Target, a GP-PDE domain-containing protein from Cytophagales: MKDEFLKNKVIAHRGAFQNTGVAENSLASLQHAIRLGCTGSEFDVHMSLDSIPFVYHDPKINGIDISLTPAAELAQLKLPNGETLPTLDAYLQAGLAQNNTRLILEIKPRAKNLAHNRALAHKVVEAVRKNKAQGWVDYISFGYEILLKVQELEPSARVANLNGEKTPAQLAKDRMYGLDYNLALIKKNPQWVKEAHDLNLTVNVWTVNNPAMMEWLLDLNADFITTNEPEMLLEKVKKLAGK

Starting design, a 94-residue minibinder: MEEIKAEVTIDKKEIEEAIKELKKLKGFHPVDVSILLSLIQGKAEVWEIKDSGDLLLAIETEDGILSIWEAYEDEKGNYYTDFLGFELYFKRLN

The binder lays its sheet across a site made largely of loops. Its strand 4 forms backbone hydrogen bonds with target N163 and E165, while nearby side chains meet the target's hydrophobic F142, L185 and W206 and its basic K108, R110, K112 and K188. All structures and binding effects here are computed, so they are plausible estimates and not measurements.

## Mutant 1: E3K+E70D

Binder E3, in a loop, has no steady target contact. E70, on strand 4, hydrogen bonds to target H57, touches F142 and forms a salt bridge with K108, close to the acidic E106. The pair is predicted to help binding, and both substitutions are carried forward in the current lead.

K3 also stays clear of the target. D70 gives up H57 but keeps the other neighbours, and binder W69 gains contact with target P109, though some polar contacts elsewhere drop out. The shorter acid may let the sheet settle better, but neither substitution is tested alone.

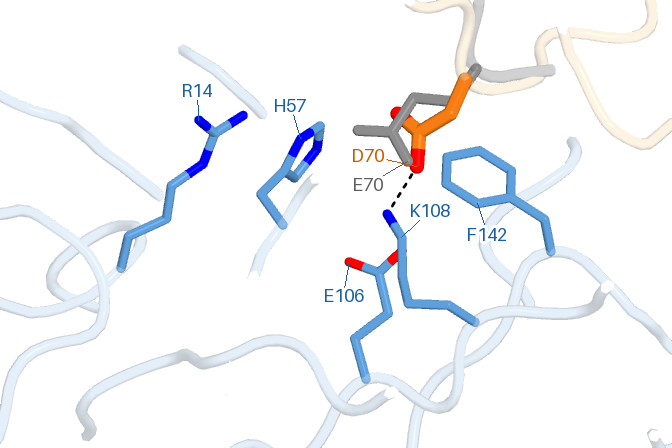
E70D, with the old side chain in gray, the new one in orange and target R14, H57, E106, K108 and F142 in blue. The close-ups each come from a single predicted structure, whose polar contacts are dashed; a bond that most other predictions lack is treated as absent in the text.

## Mutant 2: D54N

Binder D54, on strand 3, hydrogen bonds to target T207. The predicted outcome for D54N is a large loss of affinity.

N54 bonds to target R14 instead, and the backbone hydrogen bond between binder D51 and target N209 disappears. Since the amide is nearly the same size as the acid, charge or hydrogen-bonding pattern probably matters here.

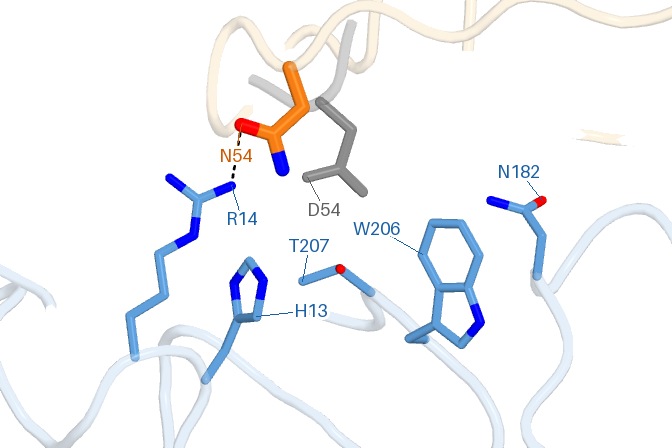
D54N among target H13, R14, W206 and T207.

## Mutant 3: D32Y

Binder D32, on helix 2, sits near the like charge of target E165. D32Y is about neutral for modelled binding and is not kept.

The tyrosine rests against E165 and hydrogen bonds to it. This suggests that the pairing of acids costs little at this position.

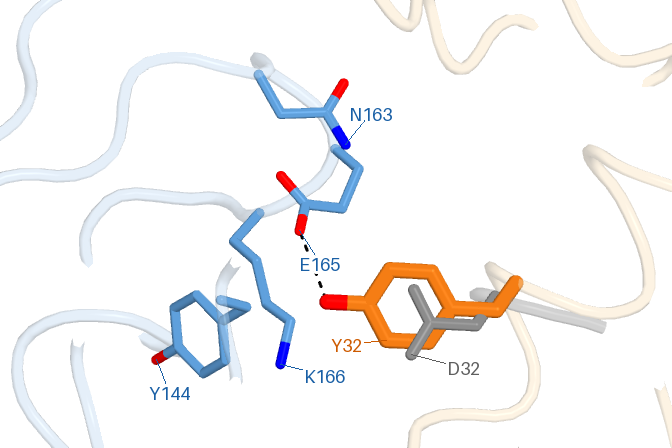
D32Y beside target Y144, E165 and K166.

## Mutant 4: H29K+I35L

Binder loop residue H29 grazes target K166 and Q170, and I35, on helix 2, leans on E165. Computed affinity for H29K+I35L shows no real departure from the current lead, which stands.

K29 brushes target Y144 and K166, and L35 has no steady contact. Neither original side chain seems essential.

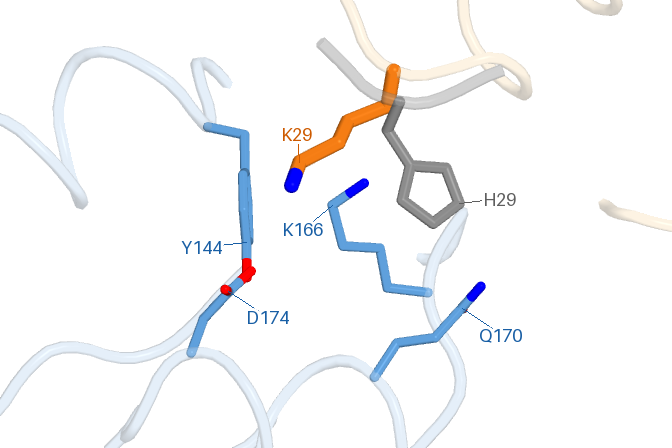
H29K near target Y144, K166, Q170 and D174.

## Mutant 5: I65L

Binder I65, on strand 4, lies against target E165. With I65L in place, the binder is predicted to underperform the current lead.

L65 contacts target T167 and W192 instead, and binder E60 loses its salt bridge to target K188. Beta-branched isoleucine suits a strand and may hold this one in place better.

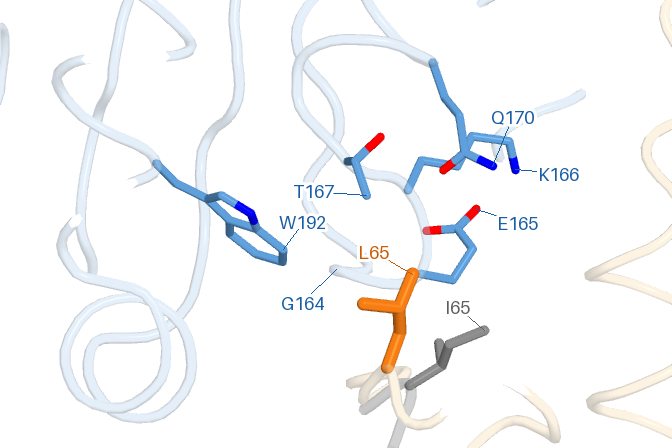
I65L with target E165, T167 and W192.

## Mutant 6: I35D

Here binder I35, which touches target E165, becomes aspartate. Predicted affinity is greatly diminished versus the current lead.

D35 forms a salt bridge with target K166 but sits near the negative E165. The binder shifts, and its D51 and S52 lose target N209 and T207. Because leucine is tolerated in mutant 4, the added charge is a likelier cause than the lost isoleucine contact.

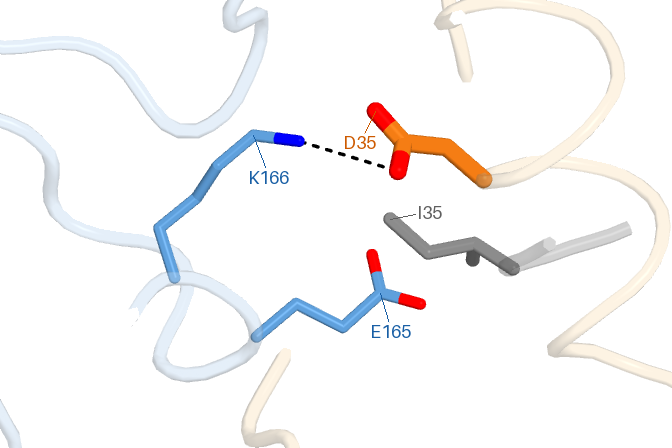
I35D near target E165 and K166, with the old binder laid onto the new pose.

## Mutant 7: S67I+Y72M

Binder S67, on strand 4, hydrogen bonds to target N163, and Y72, on strand 5, covers H57, D58 and P59. S67I+Y72M badly hurts modelled binding.

Neither new side chain holds a steady contact, and the binder moves on the target. Losing either attachment could account for the drop.

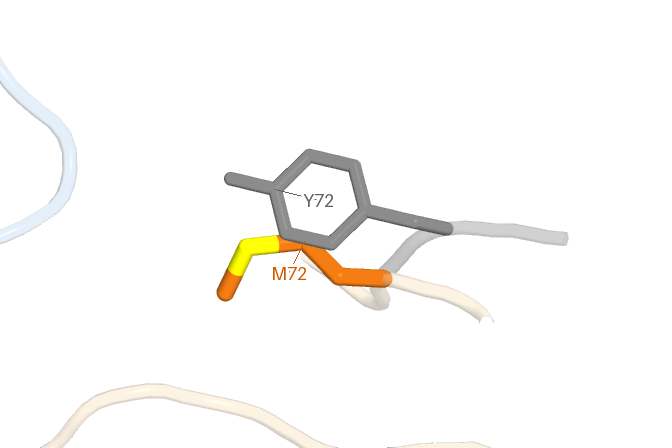
Y72M, with the old binder laid onto the new pose and no target residue close enough to draw.

## Mutant 8: I68V

Binder I68, on strand 4, makes backbone hydrogen bonds with target N163 and nestles against N182, L185 and W206. The prediction for I68V is essentially no change in affinity, so isoleucine stays.

Valine keeps everything except W206. The extra reach of isoleucine appears dispensable while the backbone pairing holds.

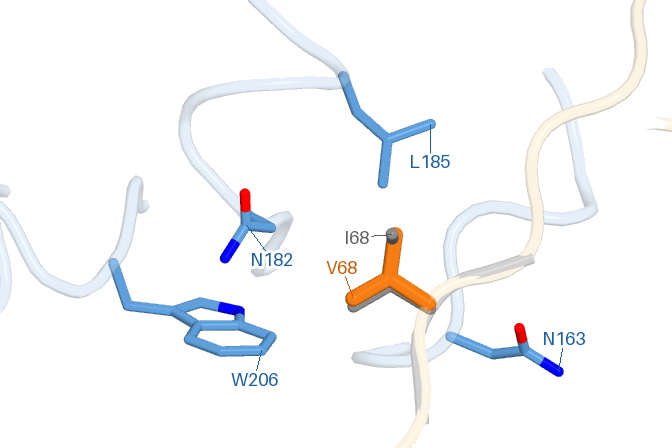
I68V among target N163, N182, L185 and W206.

## Mutant 9: L66F+Y72H

Binder L66, on strand 4, touches target L185 and K188, while Y72 lies over the target's H57 to P59 loop. L66F+Y72H is unfavorable for predicted binding.

F66 keeps only L185, and H72 loses H57 while adding a hydrogen bond to D58. Binder I68 also leaves target W206. Poorer packing at either substituted position may outweigh the new bond.

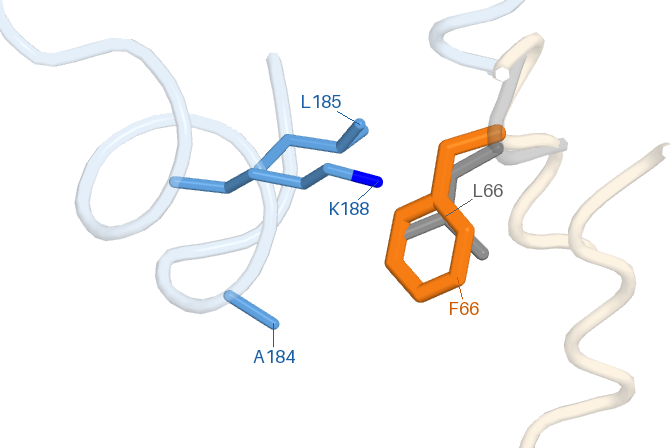
L66F beside target A184, L185 and K188.

## Mutant 10: F86V

Binder F86, on strand 7, makes only glancing contact with target A111. Computed affinity for F86V improves on the current lead, and the substitution is carried forward with E3K+E70D.

V86 touches A111 just as lightly, while binder V31 and W47 lose target E165 and A184. The contacts do not explain the gain, though valine's preference for strands may contribute.

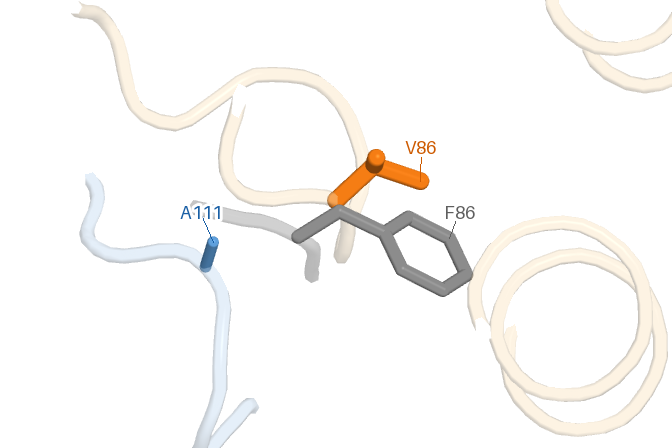
F86V next to target A111.

## Mutant 11: E21L+D70M

Binder E21, on helix 1, just reaches target L114, and D70 pairs with K108 beside F142. With E21L+D70M, the binder is expected to fall far short of the current lead.

The binder can no longer be placed reliably, so new contacts cannot be read. Losing the salt bridge is a plausible cause, but E21L may share the blame.

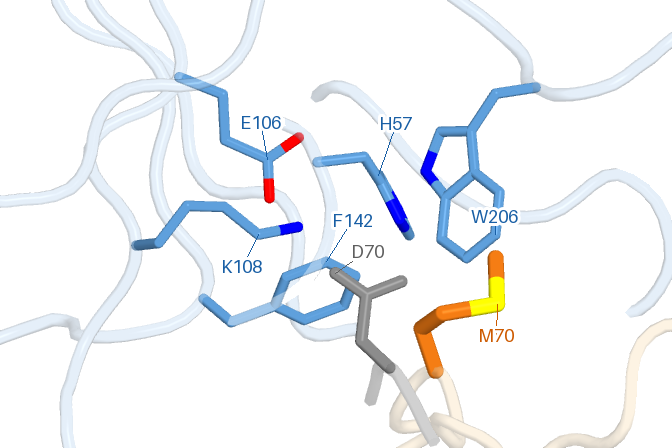
D70M with target H57, E106, K108 and F142.

## Mutant 12: D54E+E87K

Binder D54 bonds to target T207, and E87, on strand 7, forms a salt bridge with K112. D54E+E87K leaves predicted affinity lower than the current lead's.

E54 keeps the T207 bond, but K87 only skims target A111 and K112. Binder E14 takes over the bridge to K112, while binder D82 loses its own to target R110. Lysine probably suits this basic loop poorly, although the longer acid at 54 may also cost something.

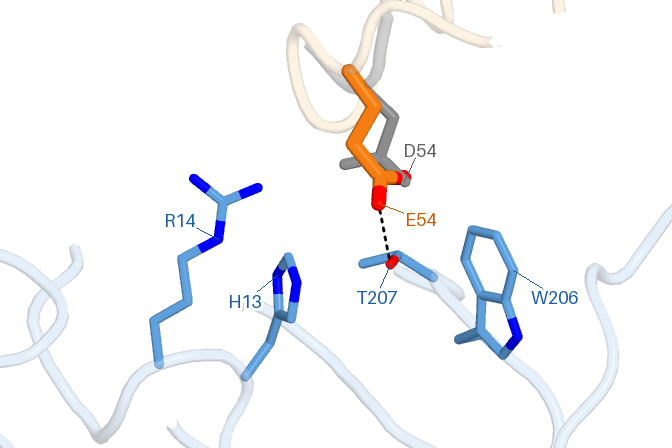
D54E among target H13, R14, W206 and T207.

## Mutant 13: E21P

Binder E21, in faint contact with target L114, becomes proline. This hurts computed binding.

P21 sits more firmly against L114, so lost contact is an unlikely explanation. Proline lacks a backbone NH and may disturb helix 1.

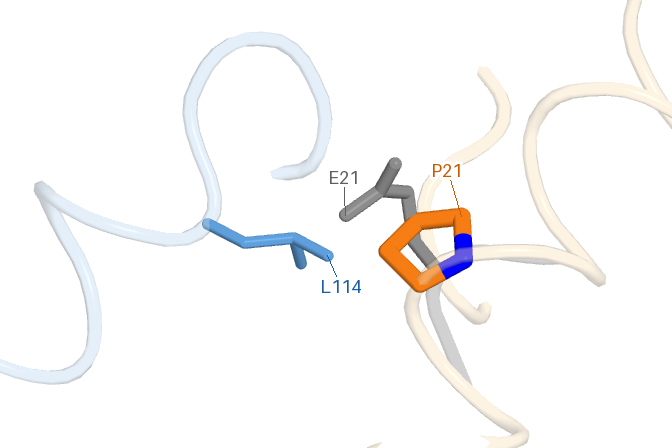
E21P next to target L114.

## Mutant 14: D54L+D70Y

Binder D54 and D70 engage target T207 and K108, respectively. The predicted outcome for D54L+D70Y is a severe loss of affinity.

No dependable binding arrangement emerges. Larger, uncharged side chains presumably fit these polar surroundings badly, in line with mutants 2 and 11, but their effects cannot be separated.

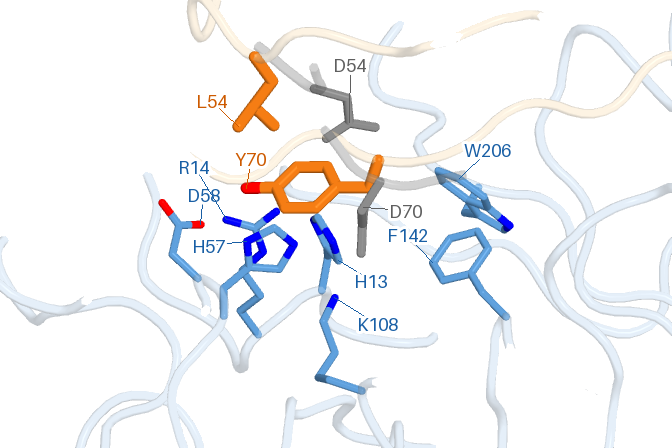
D54L+D70Y laid onto the earlier design's pose, near target R14, H57, K108, F142 and W206.

## Mutant 15: G64D+Y80M

The backbone of binder G64, on strand 4, hydrogen bonds to target K188, and Y80, on strand 6, rests on P59. G64D+Y80M is modelled as unfavorable for binding.

D64 gains a salt bridge with K188, but M80 loses P59, and binder D51, S52 and D54 let go of target N209 and T207. These losses seem to outweigh the new charge pairing, whichever substitution causes them.

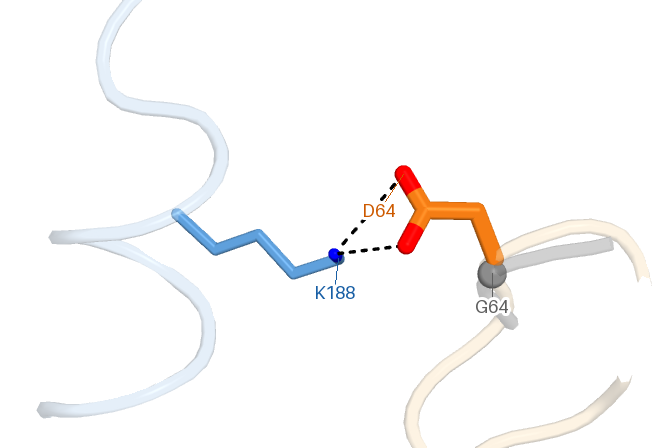
G64D beside target K188.

## Mutant 16: W69F

Binder W69, on strand 4, fits against target P109, F142 and N163. With W69F, the binder is predicted to trail the current lead by a wide margin.

Its position on the target becomes uncertain. A smaller aromatic ring probably cannot span the surface that tryptophan covers.

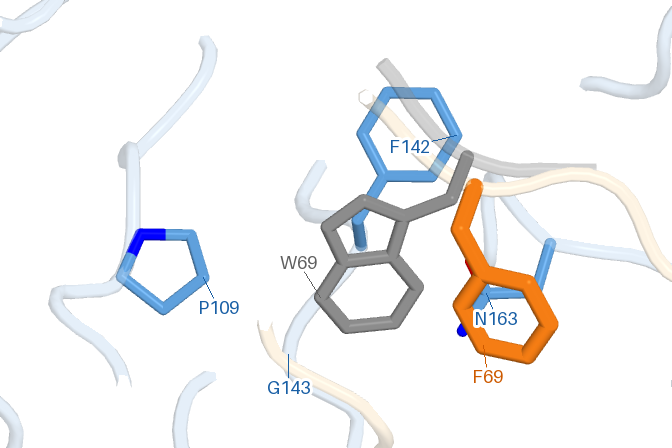
W69F among target P109, F142, G143 and N163.

## Mutant 17: D82V

Binder D82, on strand 6, touches target R110 and A111 and forms a salt bridge with the arginine. With D82V, computed affinity is sharply diminished.

V82 still touches both residues but cannot pair with the charge, and binder I68 slips off target W206. The salt bridge is probably the main loss.

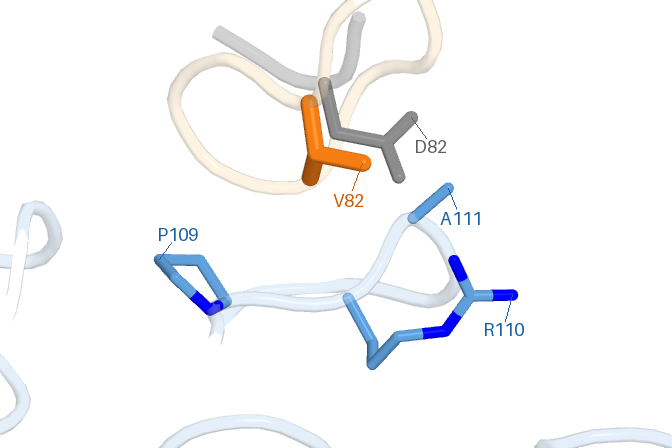
D82V beside target P109, R110 and A111.

## Final design

The best design is E3K+E70D+F86V. It has a confidently modelled interface and is predicted to bind far better than the start.

Final sequence: MEKIKAEVTIDKKEIEEAIKELKKLKGFHPVDVSILLSLIQGKAEVWEIKDSGDLLLAIETEDGILSIWDAYEDEKGNYYTDFLGVELYFKRLN

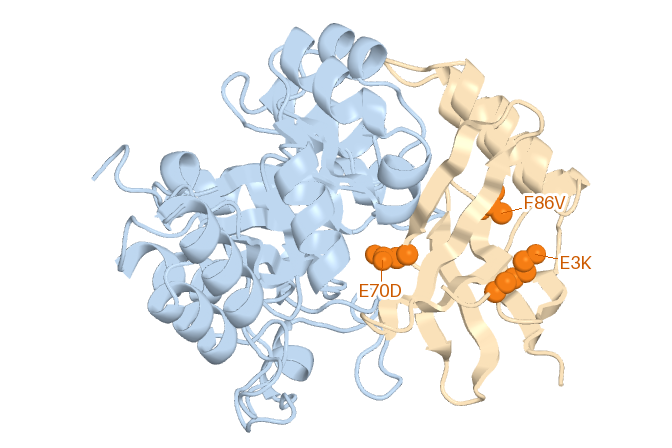
The final complex, with the target in pale blue, the binder in pale orange and the side chains changed by E3K+E70D+F86V as orange spheres.

## What this target wants

The predictions favor a binder whose strand 4 pairs with the backbone of target N163, with tryptophan at 69 against target P109 and F142, isoleucine at 65, and isoleucine or valine at 68. Around it they favor aspartates at binder 54, 70 and 82, facing target T207, K108 and R110. Single substitutions support 54 and 82, whereas 70 is only changed in pairs. Paired changes also suggest keeping binder Y72 and Y80 on target P59, S67 on N163 and E87 on K112.

At the binder's margins, valine is preferred to phenylalanine at 86, and 29 and 32 tolerate the changes tried. The predictions argue against removing the three aspartates, shrinking W69, placing an acid at 35 beside target E165, or putting proline at 21 in helix 1.